The target is a bacterial DUF1805 domain-containing protein, possibly a single domain of it: MLKVEVEKGPNGRIILMDSITKVTADDAGTIVVSASHGGASSGEFACEVPLKIVFFNDAGVGKDDAGIAALSMLQERGVAAGATSHTSGRIGEAQDMWDHGEISHLNDAAKALGLTVGGSLRDQLQKLVETGL

The starting design is a 68-residue minibinder: NPDEEEIRELARAAIEAVAEELGERLSEELFEEVIAEFREEGYPDPADEEFTYGWLSDLYIIYAAKRR

Computed backbone of the complex, before any changes:
Amino acid sequence: MLKVEVEKGPNGRIILMDSITKVTADDAGTIVVSASHGGASSGEFACEVPLKIVFFNDAGVGKDDAGIAALSMLQERGVAAGATSHTSGRIGEAQDMWDHGEISHLNDAAKALGLTVGGSLRDQLQKLVETGL
Amino acid sequence: NPDEEEIRELARAAIEAVAEELGERLSEELFEEVIAEFREEGYPDPADEEFTYGWLSDLYIIYAAKRR
């Protein structure tokens, strides 16, 4: 399973993970691109470490928004979170999510950072890390 | 229901592959938890086998990690 830093700049570091279960205390304050679906169990893992931003696969959203439940959980903690569409990046493949992922959902904390639904996840996060949105 | 049996066969293949990667034996209890979670979603895309495989694999990894 992949875990790799793909970006480091004045405004943060970006870590790719095939699964959110790879998050550790050393990832605190980083931007995590996790290829896990954004369900409640994924949210529990992400909530254990104070991340700067975290992204998930939206898993087609599912019944009662189950595939993005983590976004609300992270919002309650003031953590910026979002998801990429399941048609733009494969679940469990963080490199595919990074290379092709398109933002489909954002919580309010992520919107407050200037992230927007639509368009490339990589382009927006690279810009944020390098110069800010 | 034929759709359910196909999903369970796909889930077994996905979850056995993940268990091998993790160096673990397949847990039948955990397999049933993953199936129950996926069924709650109403099998959102049983016809897209790649998506279904990926989702079932991800669920198993997460649930296995929660038990440690």

The binder meets the site mainly through its third helix. Its Phe51 and Trp55 rest against target Ala59 and Ile91, its Asp58 hydrogen-bonds to target Ser36 and His37, and its Ile62 and Ala65 cover target Thr21 and Phe45. Salt bridges flank this stretch, joining binder Glu50 to target Arg90 and binder Lys66 to target Glu44.

All structures and binding outcomes here are computed predictions, not laboratory measurements. Each candidate makes replacements in the best binder so far, called the reference, which at first is the starting design.

Problem. Predict the direction in which affinity shifts with threonine in place of Asp58 and asparagine in place of Lys66.

Solution. Downward; predicted affinity drops sharply, and the candidate cannot be placed reliably on the target. Asp58 normally bonds to target Ser36 and His37, and Lys66 to target Ser41 and Glu44. Shorter, neutral side chains probably cannot maintain these links, though either loss could dominate.

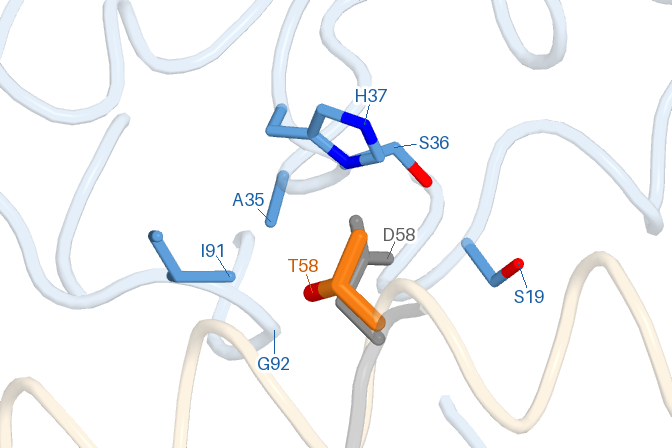
Threonine (orange) in place of Asp58 (gray), laid onto the reference pose, with target residues including Ser36, His37 and Ile91 in blue. Here and below, any dashes link polar atoms that lie close in one sampled model; the description keeps to bonds found in a majority of the models.

Problem. Which way does binding move with lysine in place of Leu22, tyrosine in place of Phe51 and phenylalanine in place of Ile62?

Solution. Far downward in the prediction, with no dependable bound structure. In the reference, Ile62 fits among target Thr21, Ser41 and Phe45, where a phenyl ring may fit poorly. The added polarity at positions 22 and 51, near target Met1 and Ala59 respectively, could also contribute.

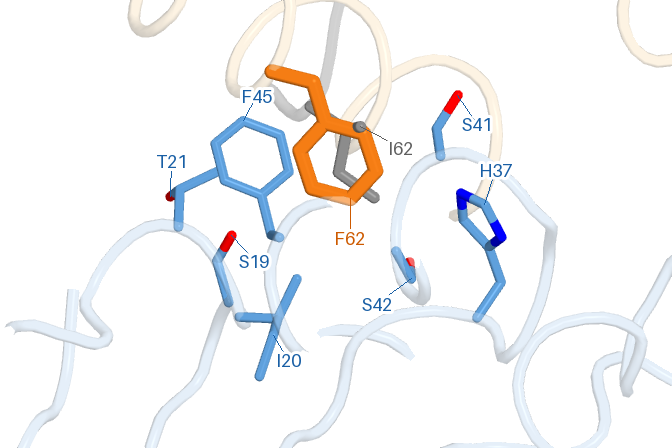
Phenylalanine in place of Ile62, with target Thr21, Ser41 and Phe45.

Problem. Is affinity left intact by tyrosine in place of both Leu22 and Asp58, with aspartate in place of Ile61?

Solution. No, predicted affinity falls steeply, and the binder's position becomes uncertain. A bulky tyrosine is unlikely to reproduce aspartate's hydrogen bonds to target Ser36 and His37, while Asp61 puts a charge where isoleucine lay against target Met1.

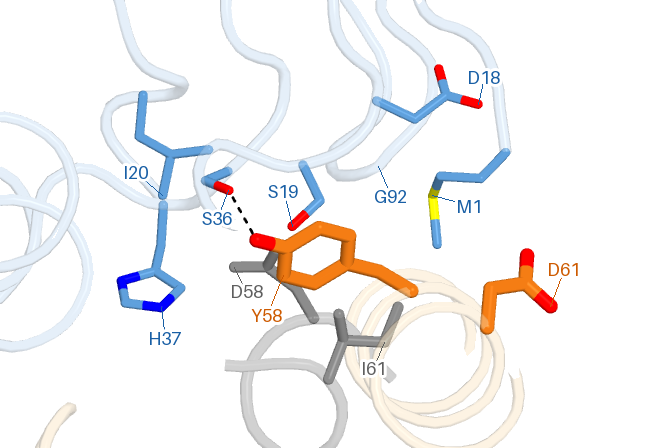
Tyrosine in place of Asp58 and aspartate in place of Ile61, with target Met1, Ser36 and His37.

Problem. Are lysine in place of Glu41 and isoleucine in place of Gly54 likely to harm binding?

Solution. Yes, they are predicted to be very harmful, and no trustworthy complex emerges. Glu41, on the second helix, leans on target Ala66, and Gly54 grazes target Ile91. The new lysine might be repelled by nearby target Lys63, but its effect cannot be separated from the isoleucine's.

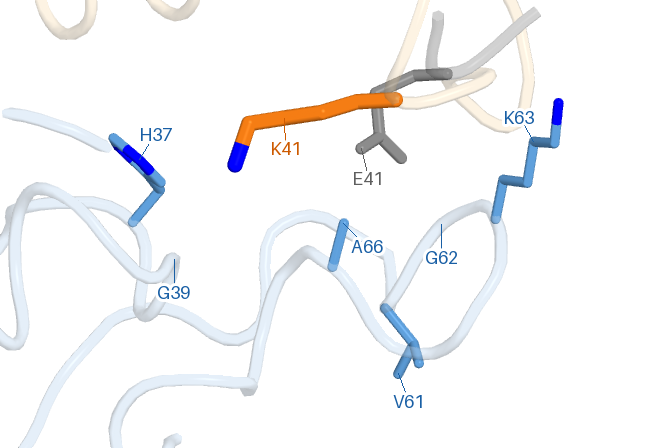
Lysine in place of Glu41, with target Lys63 and Ala66.

Problem. Up, down or flat: binding with proline in place of Glu21, isoleucine in place of Phe51 and lysine in place of Ile62?

Solution. Down, by a wide computed margin, leaving the binding geometry unresolved. Proline may distort the first helix where Glu21 bonds to the backbone of target Met1. Position 51 loses its ring, and Lys62 would bring charge to the nonpolar face of target Phe45. Any of these could matter.

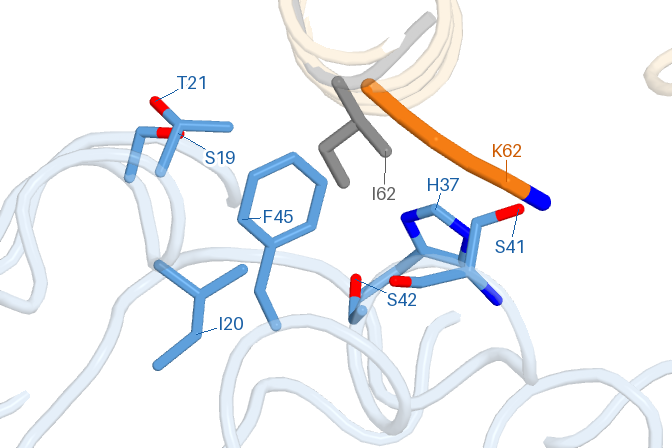
Lysine in place of Ile62, laid onto the reference pose, with target Thr21, Ser41 and Phe45.

Problem. Identify the impact on binding strength of arginine in place of both Glu40 and Gly54, with histidine in place of Ile62.

Solution. Predicted strength is about the same, so the reference stays. His62 keeps isoleucine's neighbours and adds hydrogen bonds to target Ser36 and Ser41. Arg54 forms a salt bridge with target Glu93 and bonds to the backbone of target Ile91, but sits near the like charge of target Arg90. Arg40 makes no lasting contact. Binder Glu50 loses its salt bridge and Lys66 its bond to target Ser41, so gains and losses may cancel.

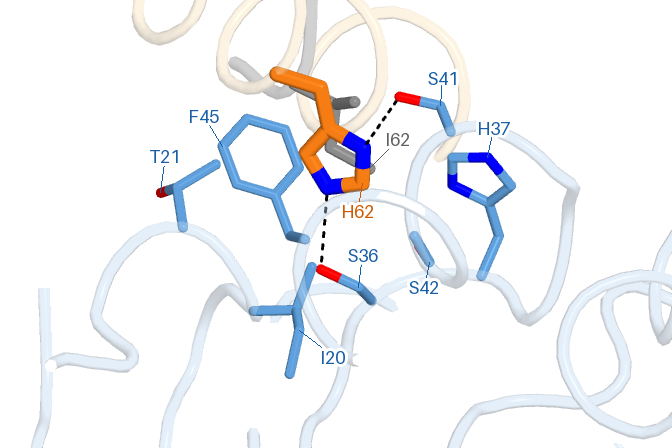
Histidine in place of Ile62, with target Ser36, Ser41 and Phe45.

Problem. Predict how affinity shifts with leucine in place of Phe31, methionine in place of Phe51 and leucine in place of Asp58.

Solution. Downward; modelled affinity drops greatly, without a credible bound arrangement. Leucine is close to aspartate in size, but its side chain cannot hydrogen-bond to target Ser36 or His37. That is a plausible cause, alongside the loss of aromatic rings at interface position 51 and at position 31, which does not steadily touch the target.

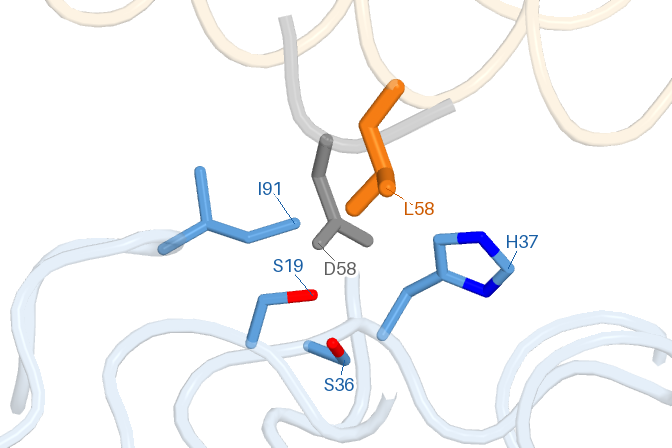
Leucine in place of Asp58, with target Ser36, His37 and Ile91.

Problem. Which direction does binding move with glutamate in place of Arg25, proline in place of Glu49 and aspartate in place of Gly54?

Solution. Steeply downward, by prediction, and the binder finds no reliable placement. Neither Arg25 nor Glu49 engages the target steadily, and Gly54 only brushes target Ile91, so lost contacts explain little. Proline might disturb the third helix, or Asp54 might be repelled by target Glu93.

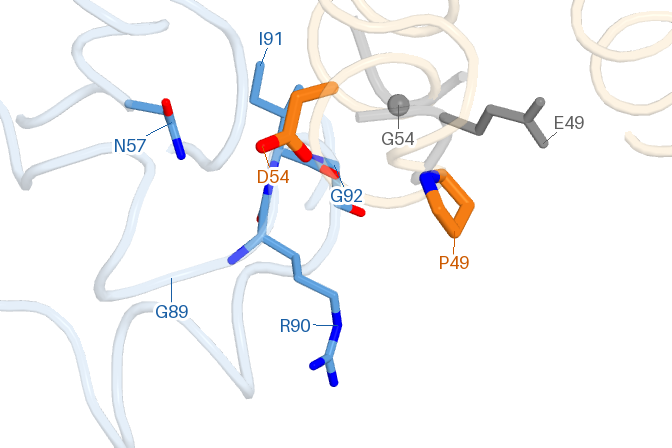
Aspartate in place of Gly54 and proline in place of Glu49, laid onto the reference pose, with target Arg90 and Ile91.

Problem. Do glycine in place of Asp58 and leucine in place of Ile62 leave affinity intact?

Solution. No, computed affinity is far lower, and the complex is too uncertain to inspect. Leucine preserves the nonpolar character facing target Phe45. Glycine removes the carboxylate held by target Ser36 and His37 and tends to loosen helices, making it the likelier, though unproven, cause.

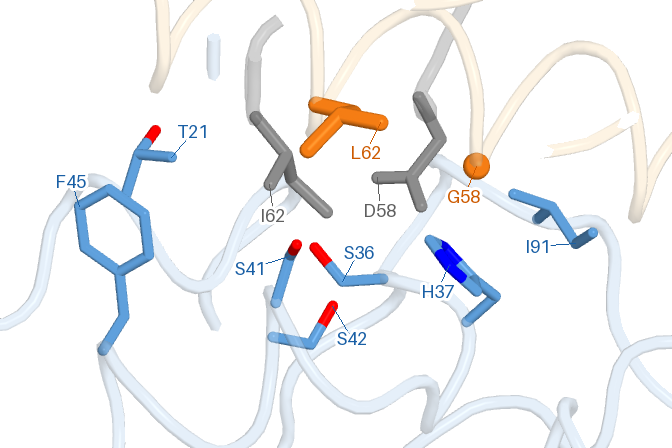
Glycine in place of Asp58 and leucine in place of Ile62, laid onto the reference pose, with target Ser36, His37 and Phe45.

Problem. Is tyrosine in place of Phe51, together with arginine in place of Tyr63, likely to harm binding?

Solution. Yes, binding is predicted to weaken. Tyr51 still lies against target Ala59, His86 and Ile91, and adds a hydrogen bond to the Ala59 backbone. However, position 63 loses its faint contact with target Ser41, binder Lys66 loses its bond to that serine, and binder Glu50 approaches the like charge of target Glu93. The new bond apparently does not cover these costs.

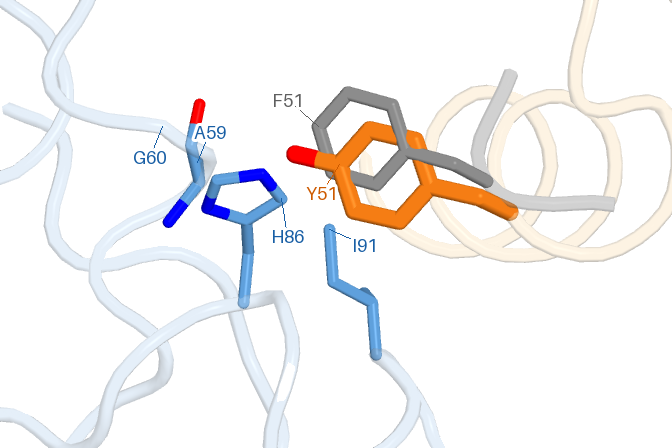
Tyrosine in place of Phe51, with target Ala59, His86 and Ile91.

Problem. Up, down or flat: binding with valine in place of Phe51 and tyrosine in place of Leu59?

Solution. Down, in the prediction. The smaller Val51 reaches target Ala59 and His86 but no longer Ile91. Tyr59 only skims target His37 and Ser41, whereas leucine sat firmly against the histidine. Looser packing at both positions is a reasonable explanation.

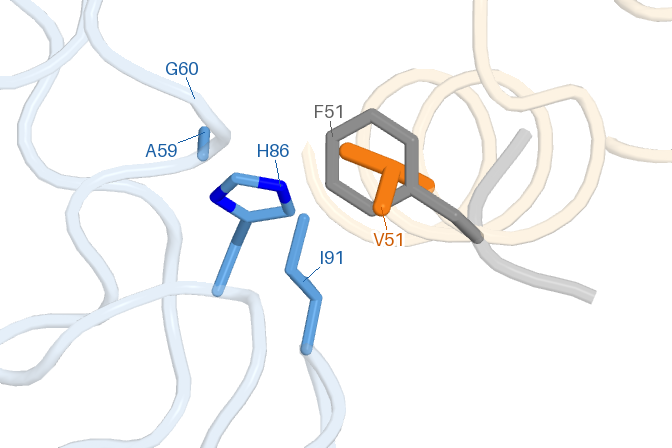
Valine in place of Phe51, with target Ala59, His86 and Ile91.

Problem. Identify the impact on binding strength of serine in place of Asp3 and glutamate in place of Ile61.

Solution. Predicted strength decreases greatly. Loop position 3 has no lasting target contact before or after, which points suspicion at position 61. Glutamate still touches target Met1, but a carboxylate is presumably a poorer partner than isoleucine for that nonpolar residue.

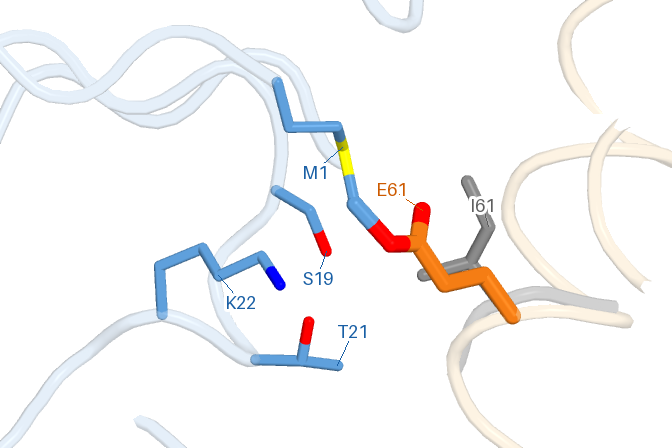
Glutamate in place of Ile61, with target Met1 and Thr21.

Problem. Predict the shift in affinity with isoleucine in place of Pro2, glutamine in place of Glu41 and tyrosine in place of Trp55.

Solution. Upward; predicted affinity rises greatly, and all three replacements enter the new reference. Gln41 stays against target Ala66 and gains a backbone-to-backbone hydrogen bond with target Lys63. Tyr55 meets target His37, Ala59 and Ile91 as tryptophan did, while Ile2 makes no steady contact.

Elsewhere, binder Asp45 now reaches target His86 and Ile62 reaches target Ile20, although Asp58 slips off target Ile91 and Lys66 loses its bond to target Ser41. A neutral residue at 41 or a smaller ring at 55 may let the binder settle differently, but no single replacement can be credited.

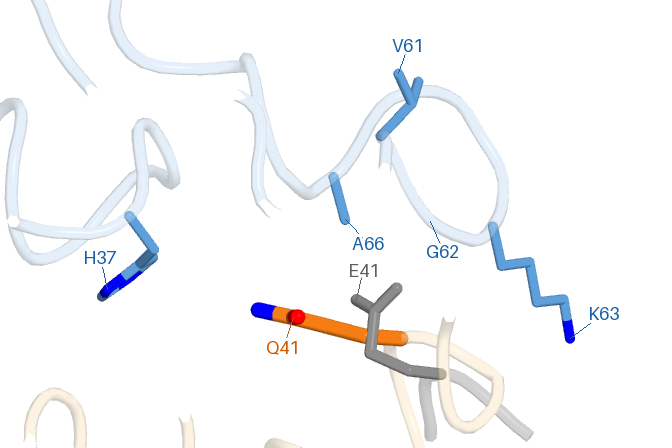
Glutamine in place of Glu41, with target Lys63 and Ala66.

Problem. Which way does binding move with arginine in place of Glu40 and alanine in place of Gly42?

Solution. Upward, as modelled, and both replacements are carried into the reference. In the loop after the second helix, Ala42 nestles against target Lys63, which glycine hardly reached. Arg40 only brushes target Lys63 and Ala66. Binder Asp58 regains target Ile91, and Tyr63 settles on target Ser41. The added methyl group may fill a gap and steady the loop, though it is not tested alone.

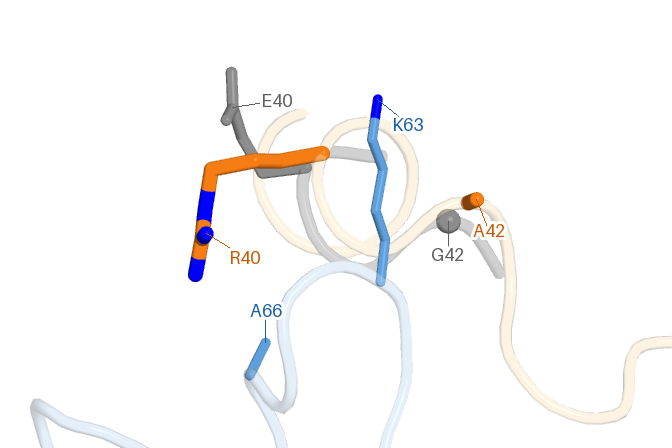
Arginine in place of Glu40 and alanine in place of Gly42, with target Lys63 and Ala66.

Problem. Does affinity stay intact with glutamine in place of Glu37, valine in place of Ile61 and arginine in place of Lys66?

Solution. No, expected affinity drops sharply. Gln37 loses a marginal contact with target Ala66, and Val61 still meets target Met1. Arg66 hydrogen-bonds to target Ser41 but lacks lysine's salt bridge with target Glu44. The binder loop also lets go, Ala42 from target Lys63 and Asp45 from target His86. Even conservative replacements can apparently disturb distant contacts.

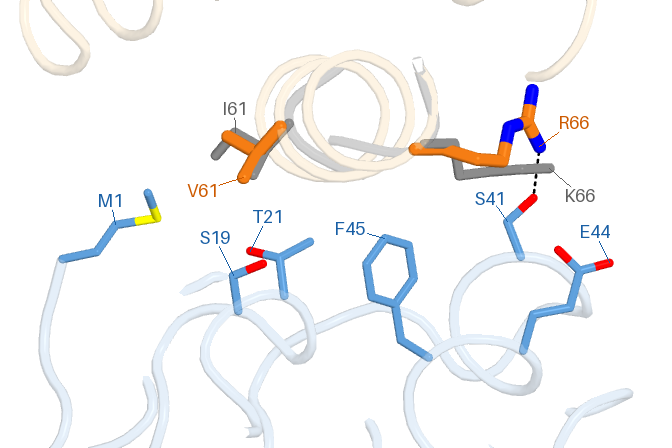
Arginine in place of Lys66 and valine in place of Ile61, with target Met1, Ser41, Glu44 and Phe45.

Problem. Are asparagine in place of Arg39, arginine in place of Gly54 and histidine in place of Ile62 likely to harm binding?

Solution. Yes, the predicted harm is large. Arg54 again pairs with target Glu93 close to target Arg90, His62 again bonds to target Ser36 and Ser41, and position 39 stays off the interface. This time binder Asp45 loses its hydrogen bond and packing with target His86. The starting design had no such contact to lose, which may explain why it tolerated Arg54 and His62.

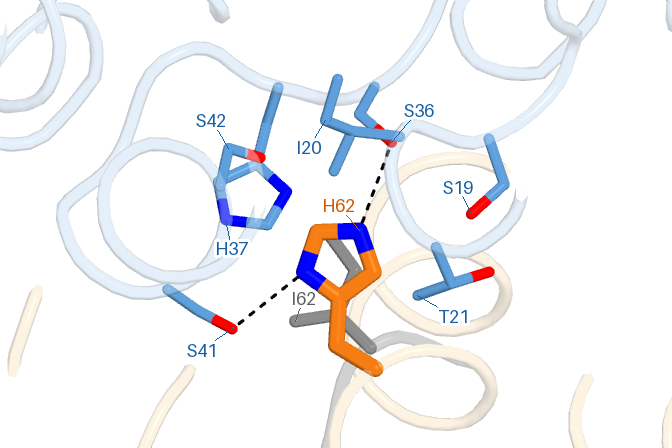
Histidine in place of Ile62, with target Thr21, Ser36 and Ser41.

Problem. Up, down or flat: binding with serine in place of Ile15 and histidine in place of Ile62?

Solution. Far down, as computed. His62 bonds to the same target serines but gives up isoleucine's contact with target Ile20. Binder Asp45 again leaves target His86, and Tyr63 leaves target Ser41. Position 15 has no steady target contact, though serine there could weaken the binder's own fold.

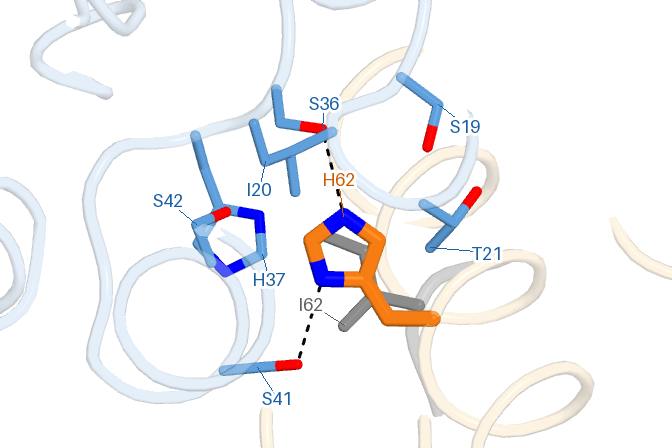
Histidine in place of Ile62, with target Ile20, Ser36 and Ser41.

Problem. Identify the impact on binding strength of aspartate in place of both Gln41 and Glu50, with histidine in place of Ile62.

Solution. Modelled strength decreases greatly. Asp41 keeps the backbone bond to target Lys63, and Asp50 keeps the salt bridge to target Arg90. His62 again gains its serine bonds and misses target Ile20, while binder Asp45 loses target His86 and Leu59 loses target His37. The recurring pattern suggests that histidine suits this reference poorly, although it never appears alone.

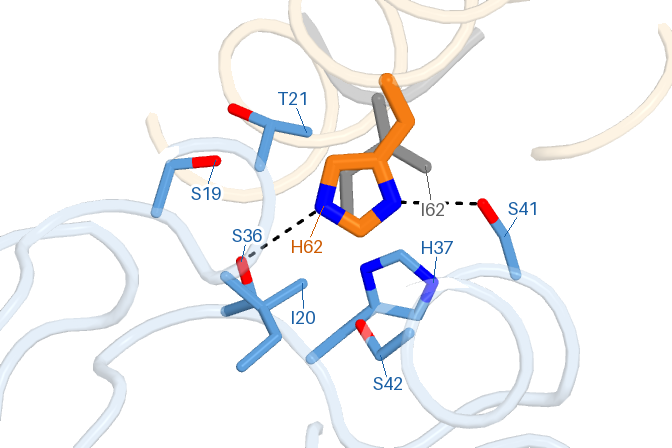
Histidine in place of Ile62, with target Ile20, Ser36, His37 and Ser41.

The best design overall carries Ile2, Arg40, Gln41, Ala42 and Tyr55, and is predicted to bind far better than the start, with a confidently modelled interface.

Its sequence is: NIDEEEIRELARAAIEAVAEELGERLSEELFEEVIAEFRRQAYPDPADEEFTYGYLSDLYIIYAAKRR

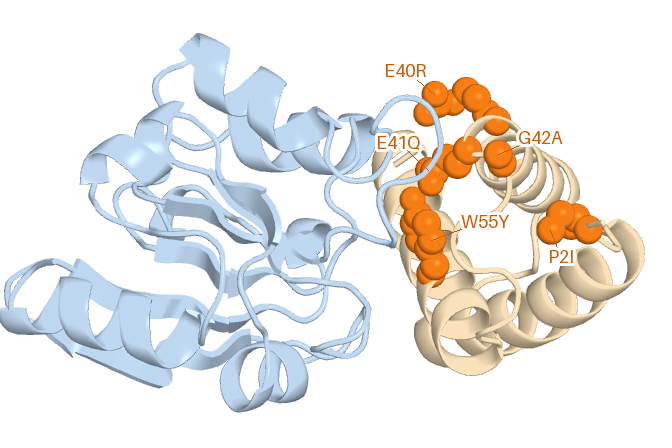
The whole final complex, with the target pale blue, the binder pale orange and side chains that differ from the start as orange spheres.

For this target, the predictions favor a helix with aspartate at binder position 58, hydrogen-bonded to target Ser36 and His37, amid largely nonpolar side chains. On one side, aromatic rings at 51 and 55 cover target Ala59 and Ile91. On the other, binder Leu59 meets target His37, Ile61 meets target Met1, and Ile62 and Ala65 cover target Thr21 and Phe45. An acid at 50 and lysine at 66 complement target Arg90 and Glu44. The better designs also engage the second helix and following loop, with Gln41 and Ala42 at target Lys63 and Asp45 at target His86.

Because the replacements come in groups, the cautions are inferences. The predictions disfavor removing Asp58, putting charge at 61 or 62, and losing the ring at 51. They also give no reward for extra hydrogen bonds, such as those from Tyr51 or His62, when established packing and polar contacts are lost elsewhere.